# Substitutions in a nanobody against an HTH cro/C1-type domain-containing protein

The target is an HTH cro/C1-type domain-containing protein from Lentilactobacillus diolivorans.

Target sequence: MDITMSETTDMINELSREDPQFAKGIQHYRQQYRCADAIEKLRKRAKLTQTQLGDLVGAPQSAVARWERGDANITMKTLEKIAEATHTQLDIKFVKDNE

Starting nanobody, numbered sequentially along the chain: DVQLVESGGGLVQAGGSLGLSCAASGTFFDDGELGWYRQAPGKQREMVATSLNIFFNAYADSAKGRFTISRDNAKNTVYLQMNSLKPEDTAVYYCNYVVEPVPGVVYDYWGQGTQVTVSS

Predicted starting complex, target first:
């Protein structure tokens, strides 16, 4: 059965409403990967390969790949270099914990 | 499916401010990307500001220090506050929502746009 994105979104939202443990798990997963997610989105918007981004920020492709998987710590200094390389101004928000 | 409706456009004098909003018929994911794009006549559509996810925003250099994106997932709404407007900001402004709920399946939604005109 093919499920559209709208149907998938509705299922996740419904499960989150019905099961607080499921909702908490989804929230933790998303928080863990949000920096990695942002780096990948910035790189792709700039139409850069991981090697090209690495060249611009002084890092090997393997480091960029780990950043985009969430497998490695990244410094604020490196995030600033990524923003410069992608011709954007990056703003980081801290969301209040509602638990 | 998700429908996006922009509002808040209009005519404003240079140096003025406008607040744009975009209401959605569905819920935004925290990792969903919400963006404001603009297109002036005869030009390519360009990014102005994007909420990459709930923790990270990115701005085009042309918007630096003047525009602020914010999102309110509880209200299914994304905003663009535009200050110190210039005639070159004149364009149709579009709301965009991009989400990949399953790896490899990308959904890309656009509003119909709202006109912003900045007079000199």
């Amino acid at each position: 059965m093919d499920i559209t994105m709208s149907e998938t979104t509705d299922m996740i939202n419904e499960l989150s409403r019905e099961d607080p443990q499921f909702a908490k798990g989804i929230q933790h997963y998303r928080q863990q990967y949000r920096c990695a997610d942002a780096i990948e989105k910035l790189r792709k918007r700039a139409k850069l390969t991981q090697t090209q981004l690495g060249d611009l920020v002084g890092a090997p492709q393997s480091a960029v790949a780990r950043w985009e998987r969430g497998d490695a710590n990244i410094t604020m200094k490196t995030l600033e270099k990524i923003a410069e390389a992608t011709h954007t101004q990056l703003d980081i928000k801290f969301v209040k914990d509602n638990e | 499916d998700v429908q996006l409706v922009e509002s808040g456009g209009g005519l404003v004098q240079a140096g003025g401010s406008l607040g744009l909003s975009c209401a959605a018929s569905g819920t935004f994911f925290d990792d969903g990307e919400l963006g404001w794009y603009r297109q002036a006549p005869g030009k390519q559509r360009e990014m102005v500001a994007t909420s990459l996810n709930i923790f990270f925003n990115a701005y085009a250099d042309s918007a630096k220090g003047r525009f602020t994106i914010s999102r309110d997932n509880a209200k299914n709404t994304v905003y663009l506050q535009m200050n110190s407007l210039k005639p070159e900001d004149t364009a149709v402004y579009y709301c965009n929502y991009v989400v990949e709920p399953v790896p490899g399946v990308v959904y890309d939604y656009w509003g119909q746009g709202t006109q912003v005109t900045v007079s000199s």

All structures and binding effects described here are computed, not measured.

## Leu52→Phe

Following Leu52→Phe, the nanobody is predicted to bind the target more weakly. Leu52, in CDR2, rests against the target's helical residues Ala38, Lys41 and Leu42 and makes a backbone hydrogen bond to Lys41. The mutant cannot be placed reliably on the target, perhaps because a rigid ring is too bulky for this spot. The starting sequence remains the working design.

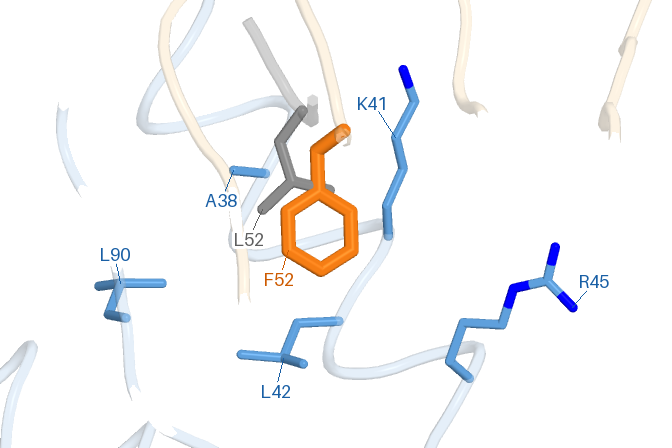
Leu52→Phe beside target Ala38, Lys41 and Leu42, with the old side chain gray, the new one orange and target residues blue. Each close-up shows one of several predicted models, with close polar atoms joined by dashes; the description keeps to bonds found in a majority of the models.

## Gly32→Gln + Asn53→Lys + Tyr107→His

Gly32→Gln + Asn53→Lys + Tyr107→His is a large predicted step back from the working design. Asn53 hydrogen-bonds to target Asp37 and the backbone of Arg34, Gly32 in CDR1 grazes target Lys41, and Tyr107 in CDR3 has no lasting contact. A long, positive lysine may be unable to reproduce the asparagine's bonds, but no dependable pose emerges and the three effects cannot be separated. The mutant is dropped.

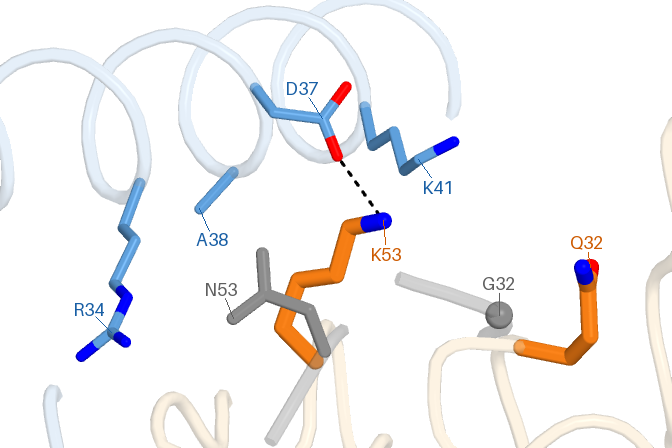
Asn53→Lys and Gly32→Gln near target Arg34, Asp37 and Lys41.

## Glu33→Asp + Phe55→Val + Val98→Arg

Introduced into the working design, Glu33→Asp + Phe55→Val + Val98→Arg produces a predicted gain in binding. Asp33, in CDR1, preserves the glutamate's packing on target Lys41 and salt bridge with Arg45. Val55, in CDR2, gives up the ring's contacts with target Gln31 and Val95 but still touches Arg34 and bonds backbone to backbone with Lys93.

In CDR3, where valine made no stable contact, Arg98 lies against target Arg45 despite their like charges. The nanobody's framework also joins in: Tyr37 packs against and hydrogen-bonds to Arg45, and Met47 meets target Thr88. No single substitution can be credited, and all three enter the working design.

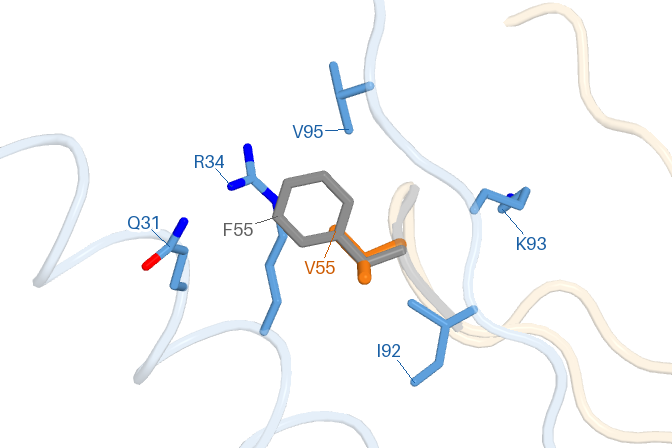
Phe55→Val among target Gln31, Arg34, Lys93 and Val95.

## Leu52→Phe + Asn96→Gly + Glu100→Asp

With Leu52→Phe + Asn96→Gly + Glu100→Asp, predicted binding is much weaker. Besides repeating an unfavorable substitution, this mutant removes the CDR3 asparagine that hydrogen-bonds to target Arg45 and shortens the glutamate that pairs with target Lys44. Each change could contribute, and the pose is too uncertain to tell. None is kept.

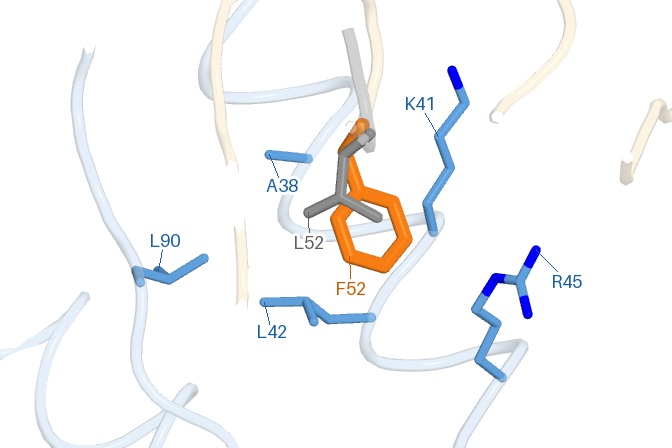
Leu52→Phe laid onto the earlier pose, near target Ala38, Lys41 and Leu42.

## Tyr59→Ser

Tyr59→Ser is a predicted improvement on the working design. This CDR2 residue bonds backbone to backbone with Gln89 in a target strand. Serine keeps that bond while losing the ring's contact with target Asp91.

Elsewhere, nanobody Asp31 gains a salt bridge with target Arg34, Thr50 meets Arg45, and Asp61 forms a backbone bond with His87. Nanobody Tyr37, Met47 and Asn57 lose their packing on Arg45, Thr88 and Lys93, respectively. The smaller side chain may let the nanobody settle more favorably along the strand. Ser59 is carried forward.

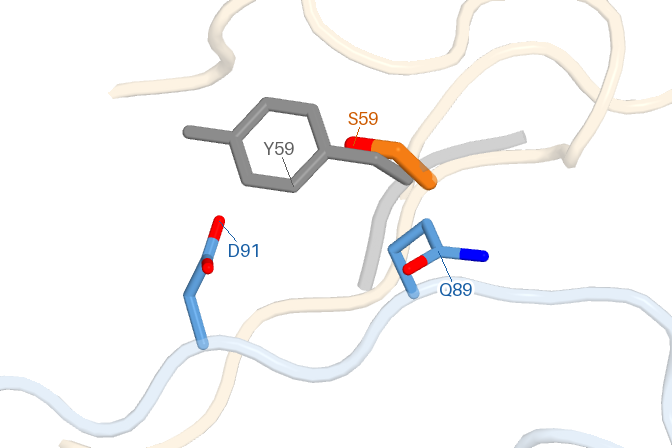
Tyr59→Ser next to target Gln89 and Asp91.

## Gly35→Ser + Asn96→Thr + Arg98→Lys

Applied to the working design, Gly35→Ser + Asn96→Thr + Arg98→Lys produces a large loss in predicted binding. All three positions lie near target Arg45. Ser35, in CDR1, forms a hydrogen bond where glycine only brushed it, but Thr96 loses the asparagine's bond, Lys98 loses the arginine's packing, and the pose shifts. The new bond apparently cannot make up for the rest, and the mutant is set aside.

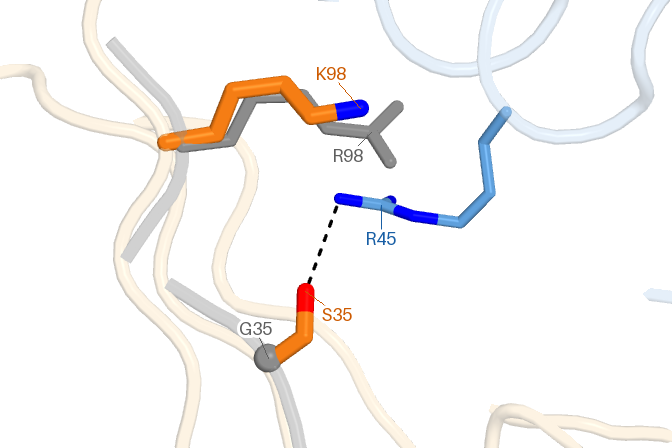
Arg98→Lys and Gly35→Ser around target Arg45, with the old nanobody laid onto the new pose.

## Gly32→Met

After Gly32→Met, the nanobody is expected to bind far more weakly. Methionine finds no lasting contact, and the pose moves. Nanobody Asp31 loses its backbone bond to target Lys41, while Asp33 loses its packing there and its salt bridge with Arg45. New salt bridges from Asp30 and Asp33 to Lys41, and a hydrogen bond from Thr50 to Arg45, do not compensate. Glycine may permit a CDR1 shape that larger residues disturb, and it stays.

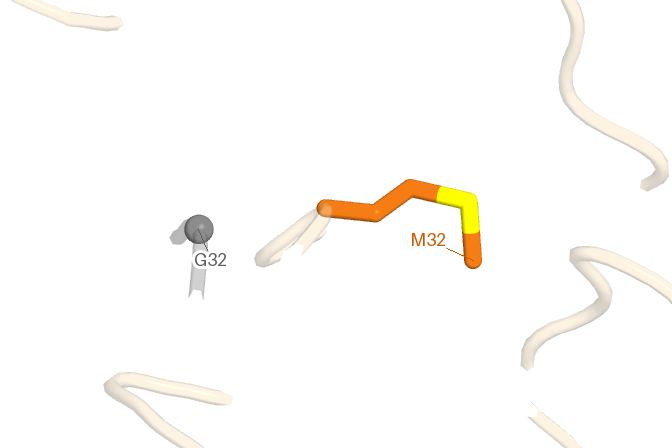
Gly32→Met with the old nanobody laid onto the new pose and no target residue close enough to draw.

## Leu34→Tyr + Thr50→Lys + Leu52→Trp

Leu34→Tyr + Thr50→Lys + Leu52→Trp marks a steep predicted regression. Nanobody Leu34, in CDR1, only skims target Arg45, whereas Thr50, in CDR2, rests on it. The mutant puts a positive charge near that arginine and a still larger ring in Leu52's place on the helix. Repulsion and crowding are both plausible, though no credible pose is available to check them. The working design stands.

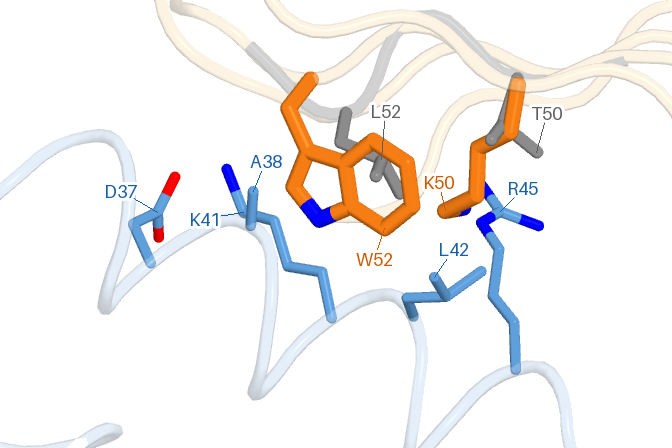
Leu52→Trp and Thr50→Lys laid onto the earlier pose, near target Ala38, Lys41, Leu42 and Arg45.

## Phe56→Pro

Placed in the working design, Phe56→Pro causes a large predicted loss of binding. The CDR2 phenylalanine spans Arg34, Cys35 and Ala38 on the target's helix and Ile92 on its strand. Proline offers much less nonpolar surface and restricts the backbone, either of which could explain why the mutant has no reliable pose. Phe56 is retained.

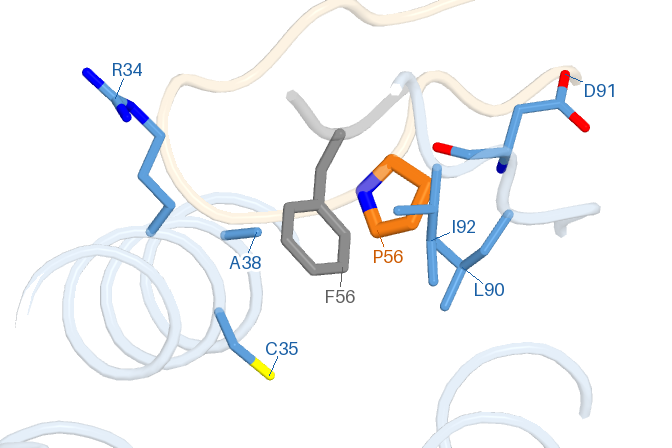
Phe56→Pro laid onto the earlier pose, among target Arg34, Cys35, Ala38 and Ile92.

## Gly32→Ile

Following Gly32→Ile, modelled binding is weaker. Isoleucine makes no consistent contact of its own. Its neighbor Asp31 loses both the salt bridge with target Arg34 and the backbone bond to Lys41, and nanobody Asn53 stops packing on Arg34. As with methionine, the cost seems to come through other residues, so the working design keeps glycine.

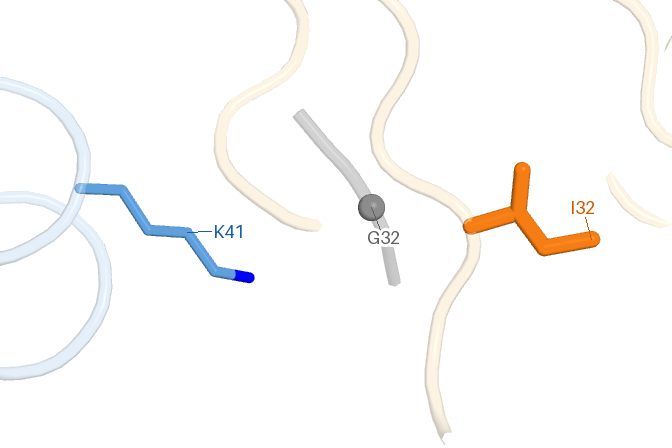
Gly32→Ile near target Lys41.

## Asp31→Ile + Gly32→Glu + Arg98→Phe

Asp31→Ile + Gly32→Glu + Arg98→Phe falls far behind the working design in predicted binding. Ile31 loses the aspartate's links to target Arg34 and Lys41, Glu32 hydrogen-bonds to target Gln31, and Phe98 only grazes target Lys44 and Arg45. Nanobody Asp33 and Thr50 exchange packing for polar bonds to Lys41 and Arg45, respectively, while Tyr37 loses its bond to Arg45. Removing an acid from this basic surface and replacing Gly32 are both likely liabilities. The mutant is not kept.

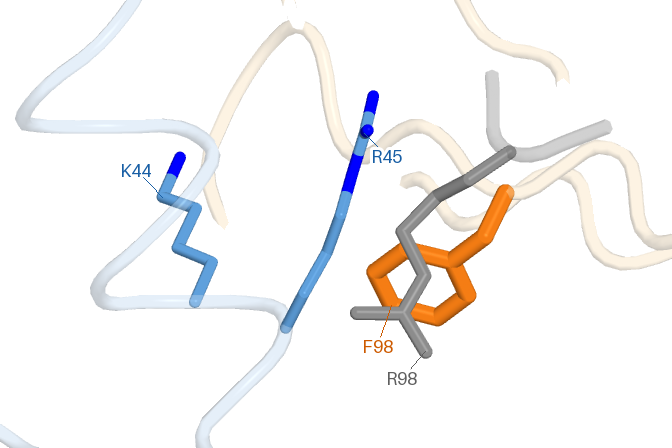
Arg98→Phe near target Lys44 and Arg45, with the old nanobody laid onto the new pose.

## Phe29→Ser + Val55→Ala + Asn57→Leu

Added to the working design, Phe29→Ser + Val55→Ala + Asn57→Leu yields a predicted gain in binding. CDR1 position 29 makes no steady contact with either side chain. Ala55 retains the contact with target Arg34 and the backbone bond with Lys93. Leu57, in CDR2, keeps the asparagine's backbone bond with target Asp91 and adds packing against Asp91 and Lys93, whose carbon stems can accommodate a nonpolar neighbor.

That packing may outweigh the contact lost between nanobody Arg98 and target Arg45, although leucine is not tested alone. This mutant becomes the working design.

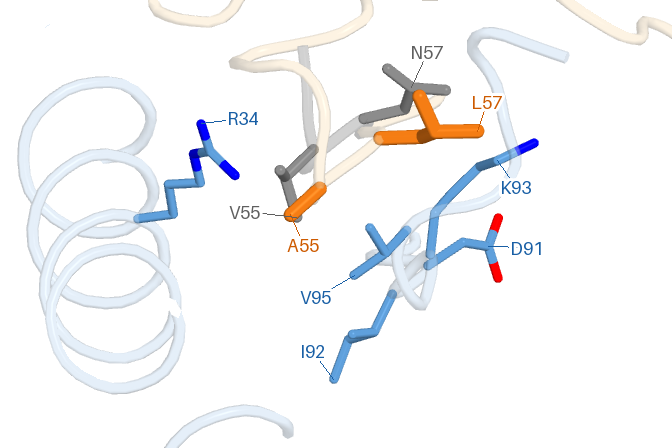
Val55→Ala and Asn57→Leu beside target Arg34, Asp91 and Lys93.

## Asp30→Glu + Ala55→Ser + Phe56→Gly

With Asp30→Glu + Ala55→Ser + Phe56→Gly, the nanobody is predicted to bind much more weakly and has no trustworthy pose. Asp30, in CDR1, hardly reaches target Arg34, and serine could in principle keep Ala55's backbone bond. Glycine, however, removes the whole ring that joins the target's helix to Leu90 and Ile92. That is the likeliest cause, though it is not isolated. All three are discarded.

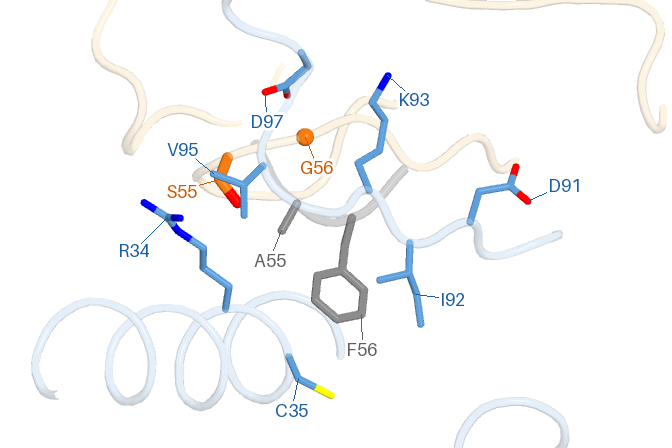
Phe56→Gly and Ala55→Ser laid onto the earlier pose, near target Arg34, Cys35, Ile92 and Lys93.

## Ser59→Asp

Ser59→Asp is a large predicted regression from the working design. Serine's contact is its backbone bond with target Gln89, yet the side chain evidently matters, since the mutant cannot be positioned with confidence. Both tyrosine and serine support the bond, so charge seems a likelier problem than size, perhaps because target Asp91 is nearby. Serine stays.

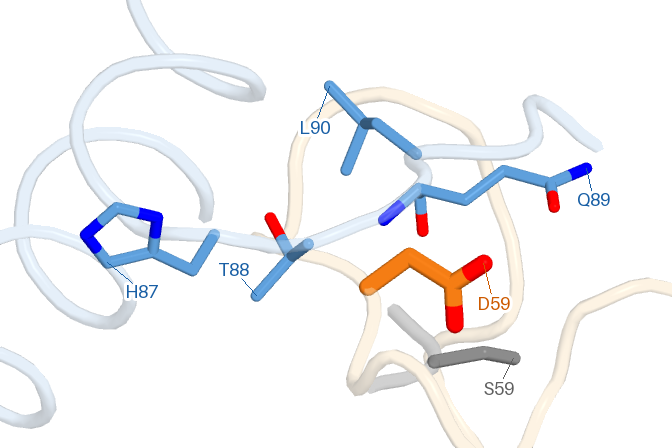
Ser59→Asp laid onto the earlier pose, alongside target His87, Thr88, Gln89 and Leu90.

## Asp30→Leu + Ala55→Asp + Phe56→Ile

Introduced into the working design, Asp30→Leu + Ala55→Asp + Phe56→Ile produces a large computed loss in binding. The mutant removes a peripheral acid near target Arg34, adds a charge where Ala55 packs on that residue, and replaces the ring at 56 with a branched chain. Isoleucine is nonpolar but may lack the reach to span helix and strand. With no convincing pose, the cause remains open, and the mutant is dropped.

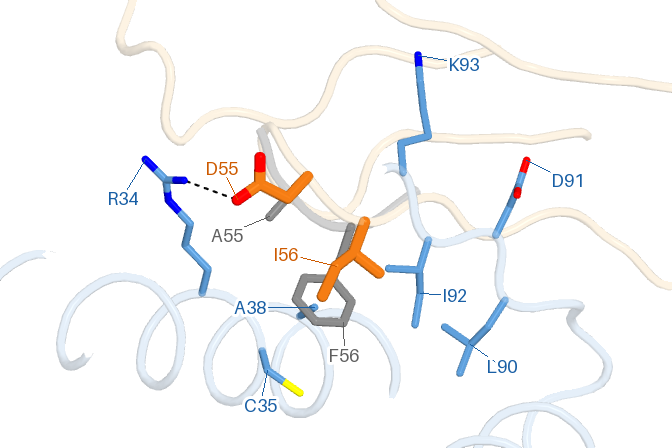
Phe56→Ile and Ala55→Asp near target Arg34, Ala38, Ile92 and Lys93.

## Asp30→Pro + Asp33→Gly + Leu52→Ile

After Asp30→Pro + Asp33→Gly + Leu52→Ile, predicted binding is far weaker and the pose is unresolved. Proline constrains CDR1, and glycine removes the side chain that packs on target Lys41 and pairs with Arg45. Isoleucine matches leucine in size but branches nearer the backbone, so it may sit differently on the target's helix. Any of these could be responsible, and none is adopted.

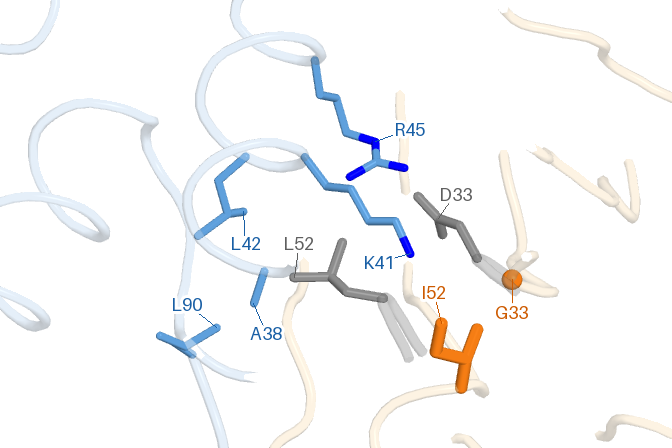
Leu52→Ile and Asp33→Gly laid onto the earlier pose, near target Lys41, Leu42 and Arg45.

## Thr50→Arg

Thr50→Arg is a major predicted setback for the working design. Like threonine, arginine packs against target Arg45, but it brings a like charge close. Repulsion is a reasonable inference and agrees with the earlier mutant carrying Lys50. Nanobody Arg98 is tolerated near the same residue, so the penalty probably depends on position. Thr50 is kept.

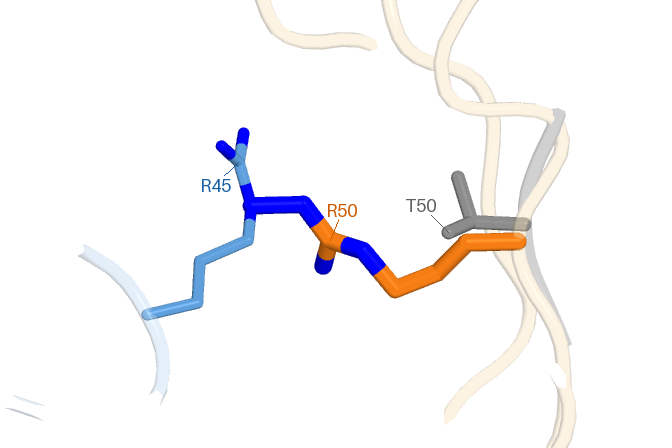
Thr50→Arg beside target Arg45.

## Phe56→His + Leu57→Tyr + Ser59→Glu

Made in the working design, Phe56→His + Leu57→Tyr + Ser59→Glu produces a large loss in predicted binding. Histidine puts a smaller, polar ring into the phenylalanine's largely nonpolar site, tyrosine adds bulk over target Asp91 and Lys93, and glutamate again places an acid opposite Gln89. The first and last echo earlier losses, but no reliable pose emerges to distinguish them. The working design is unchanged.

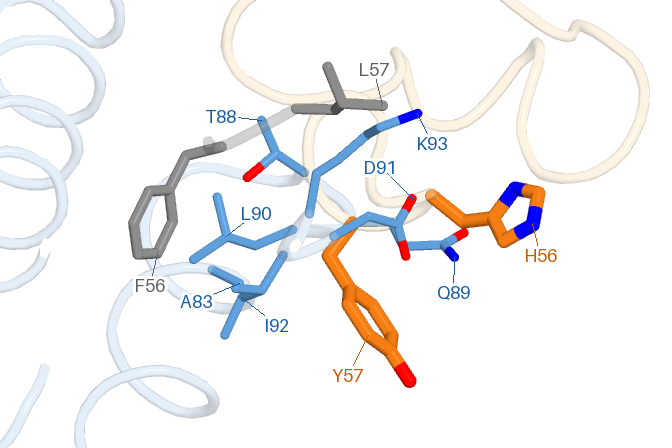
Phe56→His and Leu57→Tyr laid onto the earlier pose, near target Leu90, Asp91, Ile92 and Lys93.

## The final design

The best design carries Phe29→Ser + Glu33→Asp + Phe55→Ala + Asn57→Leu + Tyr59→Ser + Val98→Arg. It is predicted to bind far better than the starting nanobody, with moderate confidence in the modelled interface.

Final sequence: DVQLVESGGGLVQAGGSLGLSCAASGTFSDDGDLGWYRQAPGKQREMVATSLNIAFLASADSAKGRFTISRDNAKNTVYLQMNSLKPEDTAVYYCNYRVEPVPGVVYDYWGQGTQVTVSS

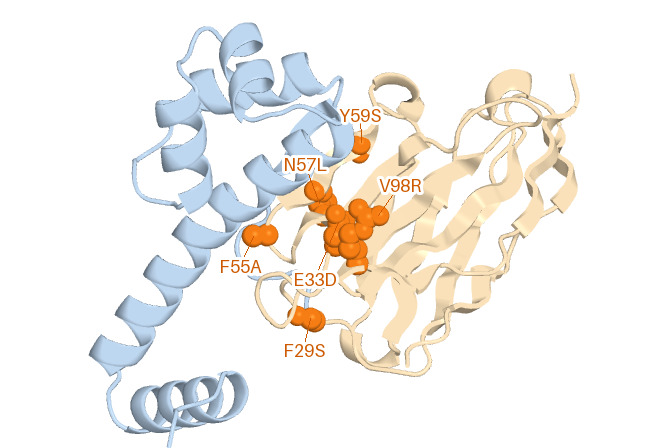
The final complex, with the target pale blue, the nanobody pale orange and side chains that differ from the start shown as orange spheres.

## What the target wants from a binder

The predictions favor a CDR2 that covers the target's helix while pairing with its strand. Leu52 sits on Ala38, Lys41 and Leu42, and Phe56 bridges to Leu90 and Ile92. Every mutant replacing either fares worse. Asn53 supplies short polar bonds to target Arg34 and Asp37, with Ile54 packing alongside.

Nanobody positions 55, 57 and 59 bond through their backbones to target Lys93, Asp91 and Gln89. Alanine suffices at 55, nonpolar leucine adds packing at 57, and small, neutral serine is preferred at 59.

Against the basic side of the helix, the predictions favor Asp31 and Asp33, which pair with target Arg34 and Arg45, and a glycine between them. Neutral Thr50 and Tyr37 also engage Arg45. The changes to avoid are a side chain at 32, a positive charge at 50, an aromatic ring at 52, loss of the phenylalanine at 56 and an acid at 59.